Edits to a minibinder against a Novosphingobium curved DNA-binding protein

The target is a curved DNA-binding protein from Novosphingobium, possibly a single domain of it.

Target sequence: MQDEGDFIDYYQLLQVNAGCDVEVISLSYRHLAKKYHPDHPKTANAALFKQIVEAYNVLKRPDKRAEYDVVYQANVGSPTAHQRLDIGIDEKVALSDAEMQRNILLLLYKRRRSSALDCGVYGFHIQTSFGLCDDLLDFHIWYLKAKGFINMNEQGMLVITVEGIDHVISLHQPRPSEKYLMAPASDRDS

Starting minibinder, 93 residues: SSERQVEAIGQAVWLAQRAAKKGDKEGAERYANRVARLIPELVGDPELVKELGEELQNFLNSPAVKNLPSYQRFLRRVQKALEKAVAKKEAAQ

The site on the target has an aromatic centre, Y122 and F124, next to H125 and Q127. R111, D118 and M157 form one flank, and D134, L137 and D138 form the other. The starting binder lays helix 1 across this surface. All structures and outcomes here are computed predictions, and none has been tested by experiment.

1. The first variant makes R4->M and E7->D in binder helix 1. R4 forms a salt bridge with target D118, hydrogen-bonds to the backbone of G120 and rests on M157, near the like charge of R111. Binder E7 lies against target Y122. Compared with the start, the predicted outcome is a wash. M4 makes no lasting contact, while D7 keeps target Y122 and adds a hydrogen bond to H125, which may offset the lost bridge. The start remains the running best.

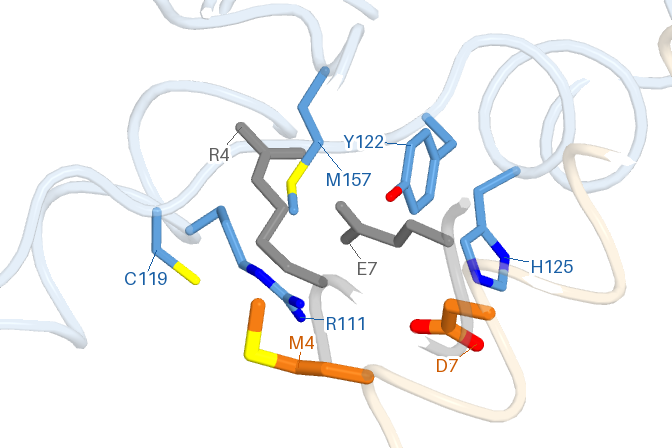
E7->D and R4->M near target R111, Y122, H125 and M157, with the old binder laid onto the new pose, old side chains gray, new ones orange and target residues blue. Dashes in these pictures mark polar contacts in a single prediction; the text goes by what most predictions agree on, which may be fewer bonds.

2. R18->V in helix 1 is paired with E55->K in helix 3. Binder R18 bridges to target D134 and D138, and binder E55 has no stable contact. The pair is predicted to reduce affinity and is dropped. No reliable pose emerges. Valine can neither reach far nor pair with a carboxylate, a likely cause, though E55->K may contribute.

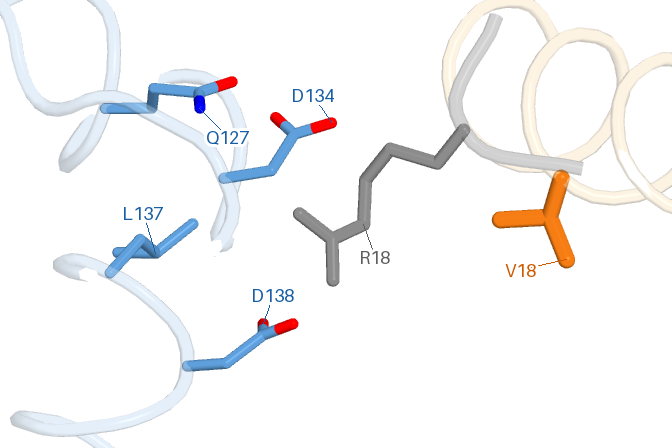
R18->V, laid onto the earlier pose, near target D134, L137 and D138.

3. G10->L in helix 1 comes with Q72->I in helix 4. G10 only grazes target F124, and Q72 makes no lasting contact. Predicted affinity turns out much higher. L10 now sits against target F124, while I72 remains unengaged. Leucine probably fills space beside the ring and buries nonpolar surface, although neither edit is tested alone. Both enter the running best.

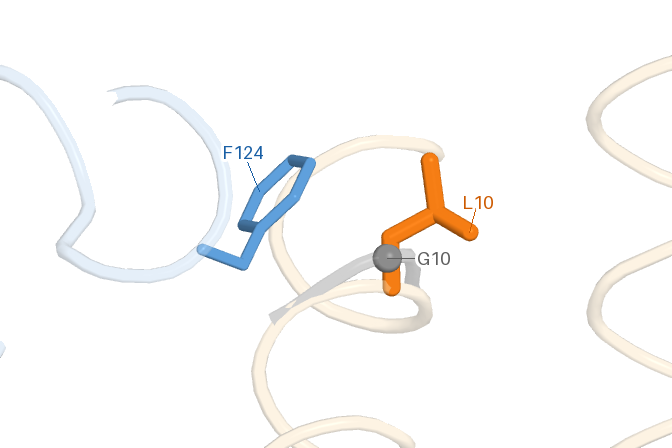
G10->L beside target F124.

4. This variant combines Q11->M and R18->Y. Binder Q11 lies on target Y122 and F124 and hydrogen-bonds to the F124 backbone, while binder R18 pairs with target D134 and D138. The modelled interaction is strongly disfavoured, and the edits are set aside. There is no trustworthy pose to inspect, but removing both an amide and a positive charge plausibly unsettles helix 1.

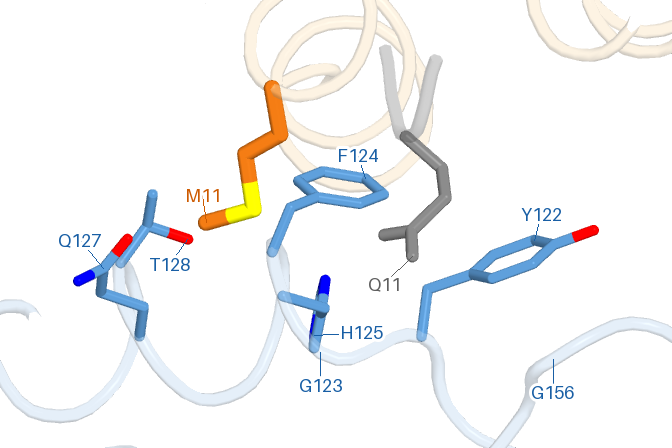
Q11->M, laid onto the earlier pose, among target Y122, F124, H125 and Q127.

5. The edits are R4->I and E7->S. R4 contacts target D118, G120 and M157, and E7 touches target Y122 and F124. The binder is expected to bind far worse, so the running best stands. The pose shifts, I4 has no hold on the target, and S7 retains only target Y122. Unlike in variant 1, position 7 gains no hydrogen bond that might compensate for the missing arginine.

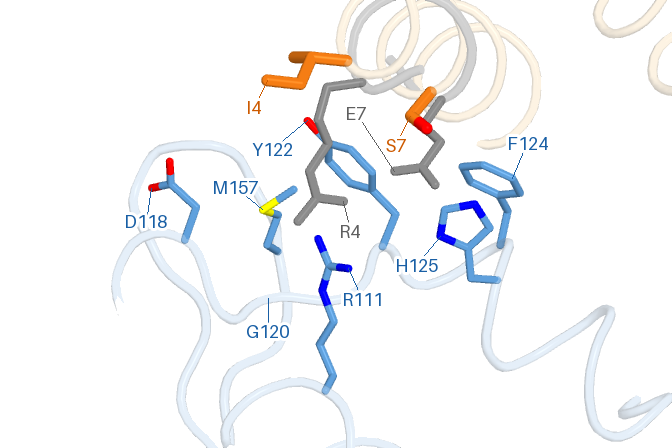
R4->I and E7->S near target D118, Y122, F124 and M157.

6. Q11->R is tried with E90->Q in helix 4. Q11 meets the target's aromatic centre and the F124 backbone, whereas E90 has no stable contact. For predicted binding, the pair is highly detrimental and is not kept. The complex cannot be placed with confidence. A long, charged side chain may fit poorly against these rings, though its effect is not isolated.

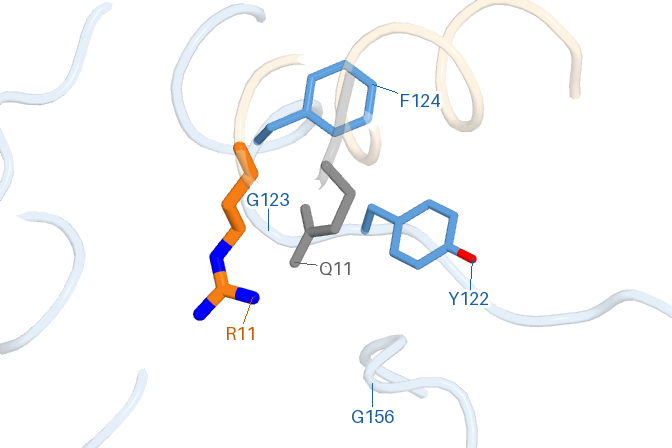
Q11->R, laid onto the earlier pose, near target Y122, F124 and G156.

7. Q11->H accompanies Y71->R in helix 4. Q11 touches target Y122 and F124, and binder Y71 has no steady partner. Against the running best, the computed result is about even, and neither edit is retained. H11 keeps the ring contacts without the backbone hydrogen bond. In a shifted pose, binder R71 bridges to target D134 and binder K21 to target D135, while binder W14 and R18 lose some packing. These gains and losses may cancel.

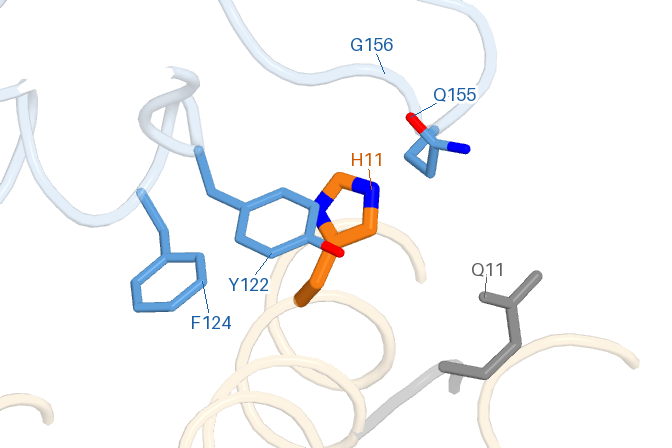
Q11->H near target Y122, F124 and Q155, with the old binder laid onto the new pose.

8. Q11->M is made alone, replacing the amide that bonds to the target F124 backbone. It is predicted to be strongly affinity-reducing and is discarded. No dependable pose is found. This edit is enough to produce a loss like that in variant 4. Methionine is close to glutamine in size, so the position may accept a long side chain only if it satisfies the nearby backbone.

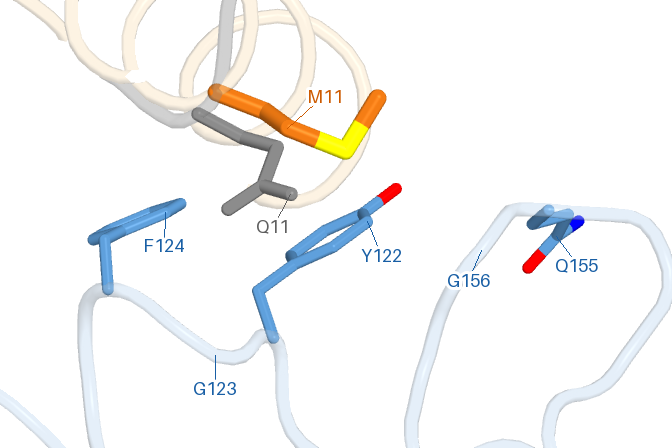
Q11->M near target Y122, F124, Q155 and G156.

9. Q11->H is now paired with E54->K in helix 3. Q11 sits on target Y122 and F124, and E54 makes no lasting contact. Computed affinity comes out lower, leaving the running best unchanged. The pose shifts, binder R4 gains packing on target D118, and H11 again touches the rings without the hydrogen bond. K54 stays unengaged. R71 may have masked a cost of histidine in variant 7, or the charge reversal may carry its own penalty.

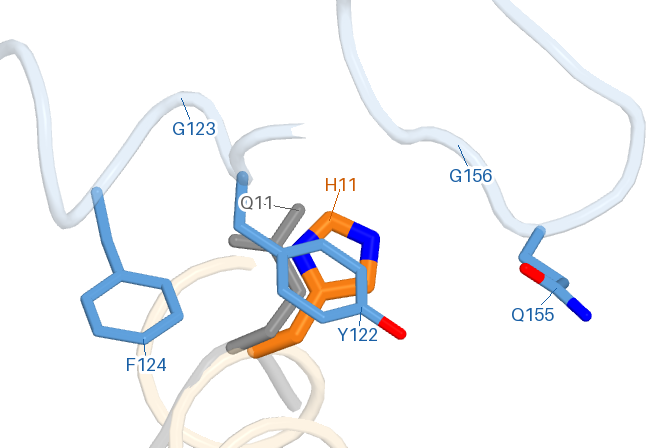
Q11->H near target Y122, G123, F124 and Q155.

10. Q11->S shortens the residue that lies on target Y122 and F124 and bonds to the F124 backbone. Interaction with the target is predicted to be favoured. S11 keeps the ring contacts without that bond, so the bond is not essential. As the pose shifts, binder R4, L68 and P69 gain packing on target D118, Q127 and V71 respectively, while binder W14 and R18 lose packing on target Q127 and D134. The small side chain may let the binder settle differently. S11 joins the running best.

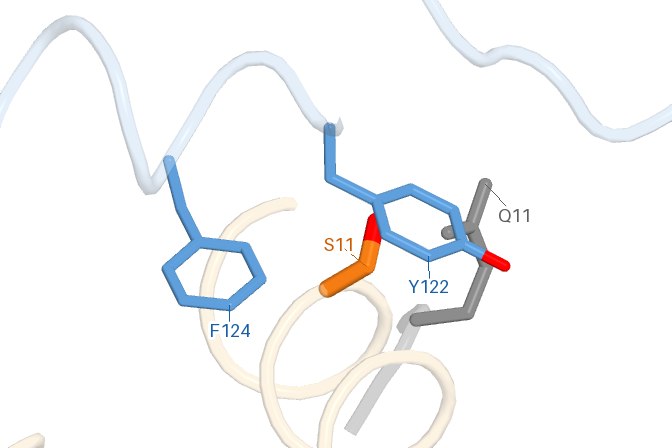
Q11->S beside target Y122 and F124, with the old binder laid onto the new pose.

11. E7->K is combined with L68->F in helix 4. E7 touches target Y122 and F124 and hydrogen-bonds to H125, while L68 rests on target Q127 and C133. This binder is expected to bind much worse and is dropped. It adopts a different pose, with K7 bridging to target D118 and touching M157, and F68 against target F124 and Q127. The reversed charge may pull helix 1 out of register, though the bulkier ring could also move it.

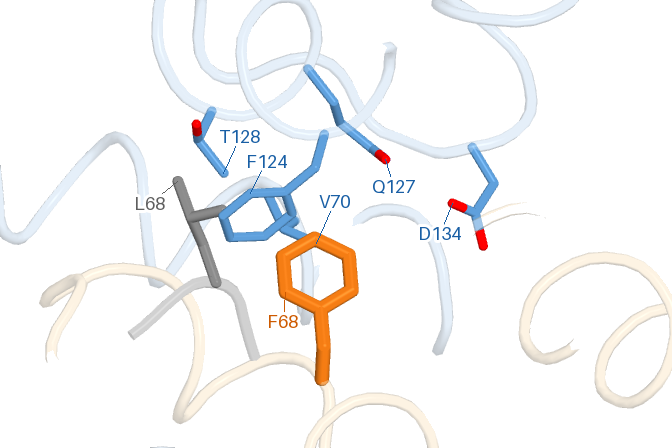
L68->F near target F124, Q127 and T128, with the old binder laid onto the new pose.

12. K21->A in helix 1 comes with K66->Y in a loop. K21 forms a salt bridge with target D134, and K66 has no stable contact. For modelled binding the pair is detrimental, and the running best stays. A21 scarcely reaches target D134. The pose shifts, bringing Y66 onto target V16 and V24 and binder P63 onto target S28 and H31. This new packing apparently does not repay the lost charge pair.

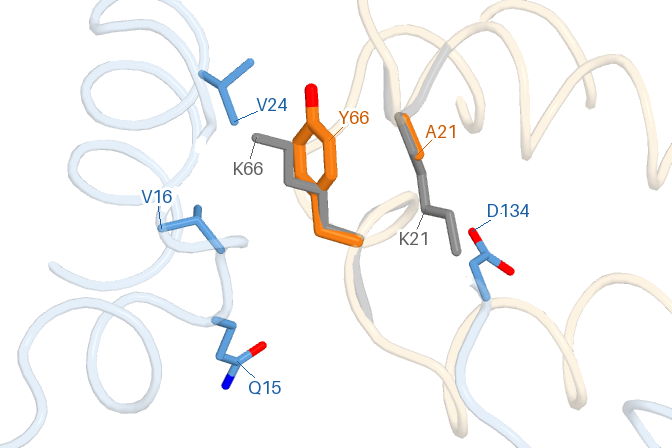
K66->Y and K21->A with target V16, V24 and D134, the old binder laid onto the new pose.

13. K66->Y is next paired with Y71->R. K66 has no steady partner, and binder Y71 only brushes target F124 and Q127. Relative to the running best, the predicted outcome is a gain. In a shifted pose, R71 hydrogen-bonds to target Q127 and bridges to D134, and binder R18 regains packing on that aspartate. Y66 makes no lasting contact, so the arginine is the likelier contributor, though it is not isolated. Both edits are carried forward.

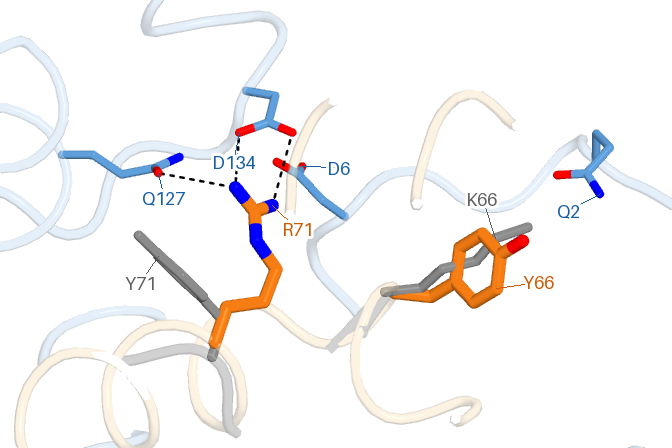
Y71->R and K66->Y with target Q2, D6, Q127 and D134, the old binder laid onto the new pose.

14. R18->Y is made alone, at the residue that pairs with target D134 and D138. The edit is computed to reduce affinity and is not kept. Y18 still lies against target D134 but cannot form salt bridges. The pose shifts, rearranging contacts along helix 1. Together with variant 2, this suggests that the acidic flank needs positive charge here, and that packing is no substitute.

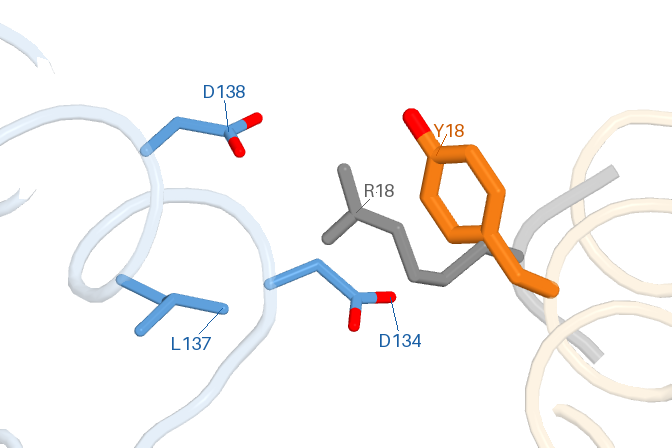
R18->Y near target D134, L137 and D138.

15. R4->I is tried with L75->A in helix 4. R4 bridges to target D118 and rests on M157, while L75 lightly touches target T128. Predicted affinity turns out far lower, and both edits are dropped. I4 touches target D118 without a charge to match it, and A75 grazes target F124. In the shifted pose, binder E7 and S11 lose that ring. An uncompensated loss of the bridge is one explanation, and alanine may also loosen the binder's own packing.

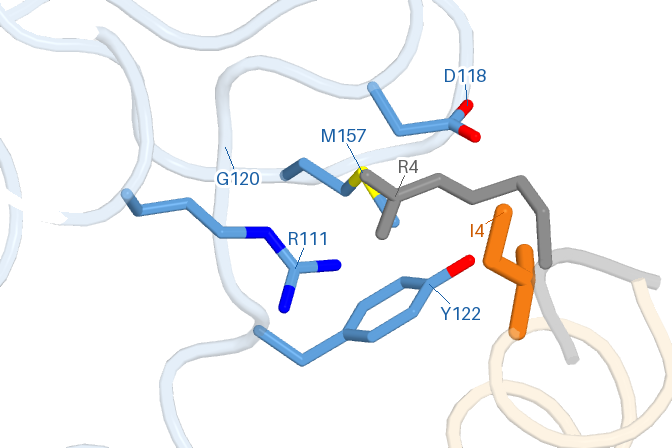
R4->I near target R111, D118 and M157.

16. S11->H is paired with the loop edit A64->S. S11 touches target Y122 and F124, and A64 has no stable contact. The modelled interaction is essentially unaffected, so the running best is retained. The pose shifts, H11 keeps the same aromatic partners, and S64 stays unengaged. As in variant 7, histidine is tolerated in a binder carrying R71, which suggests that size alone does not govern position 11.

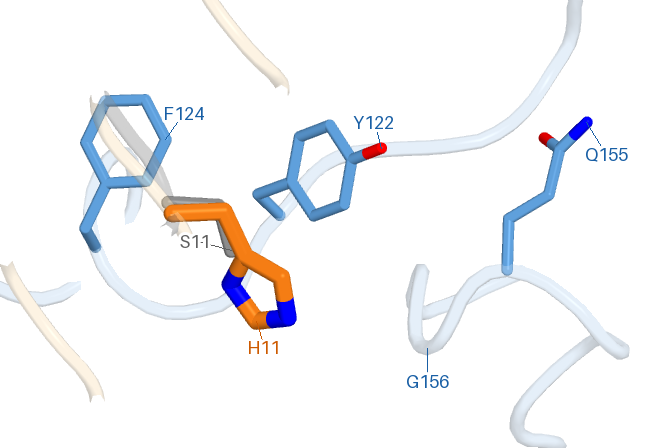
S11->H near target Y122, F124, Q155 and G156.

17. R71->Y and R73->V both change helix 4. Binder R71 bonds to target Q127 and D134, whereas binder R73 makes no lasting contact. The variant is expected to bind far worse and is set aside. It takes a different pose in which neither new residue engages the target. This fits a role for R71 in anchoring helix 4, though valine, a poor helix former, may share the responsibility.

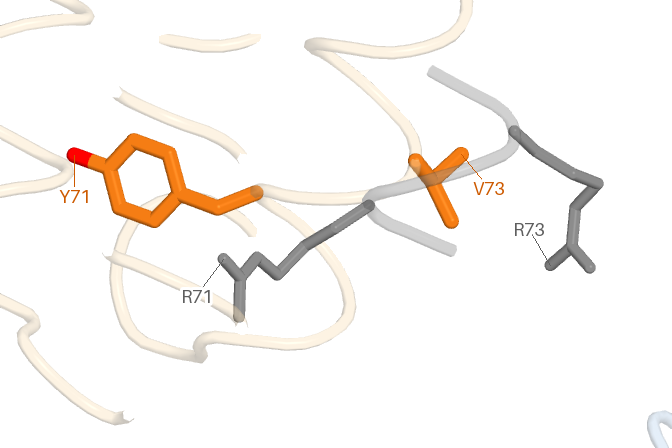
R71->Y and R73->V, with the old binder laid onto the new pose and no target residue near enough to draw.

The overall best is variant 13, which carries G10->L, Q11->S, K66->Y, Y71->R and Q72->I. It is predicted to bind far better than the start, with a confidently modelled interface.

Final sequence: SSERQVEAILSAVWLAQRAAKKGDKEGAERYANRVARLIPELVGDPELVKELGEELQNFLNSPAVYNLPSRIRFLRRVQKALEKAVAKKEAAQ

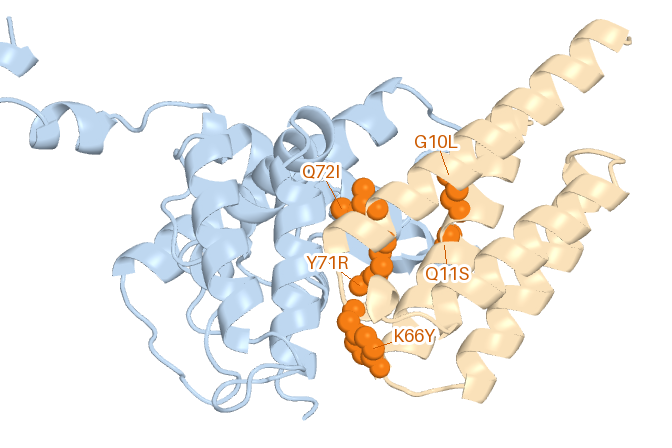
The final complex, with the target pale blue, the binder pale orange and side chains that differ from the start as orange spheres.

The predictions favour a binder whose helix 1 covers the aromatic centre and offers positive charge to each flank. In the middle, that means nonpolar bulk: binder L10 on target F124, and binder W14, never edited, on target G123, F124 and L137 with a hydrogen bond to Q127. At binder position 11 they favour serine over glutamine and sometimes tolerate histidine. An acidic residue at position 7 suits target Y122 and H125.

On the flanks, they favour binder R4 facing target D118, and binder R18, K21 and R71 around target D134, with R18 also reaching D138. Helix 4 adds support through binder L68 and R71 at target Q127 and binder I72 at target T128.

The clearest things to avoid, each tested alone, are methionine at position 11 and tyrosine at position 18. Paired edits also argue against arginine at 11, lysine at 7, and removing the positive charge at 4, 21 or 71 without a compensating polar contact.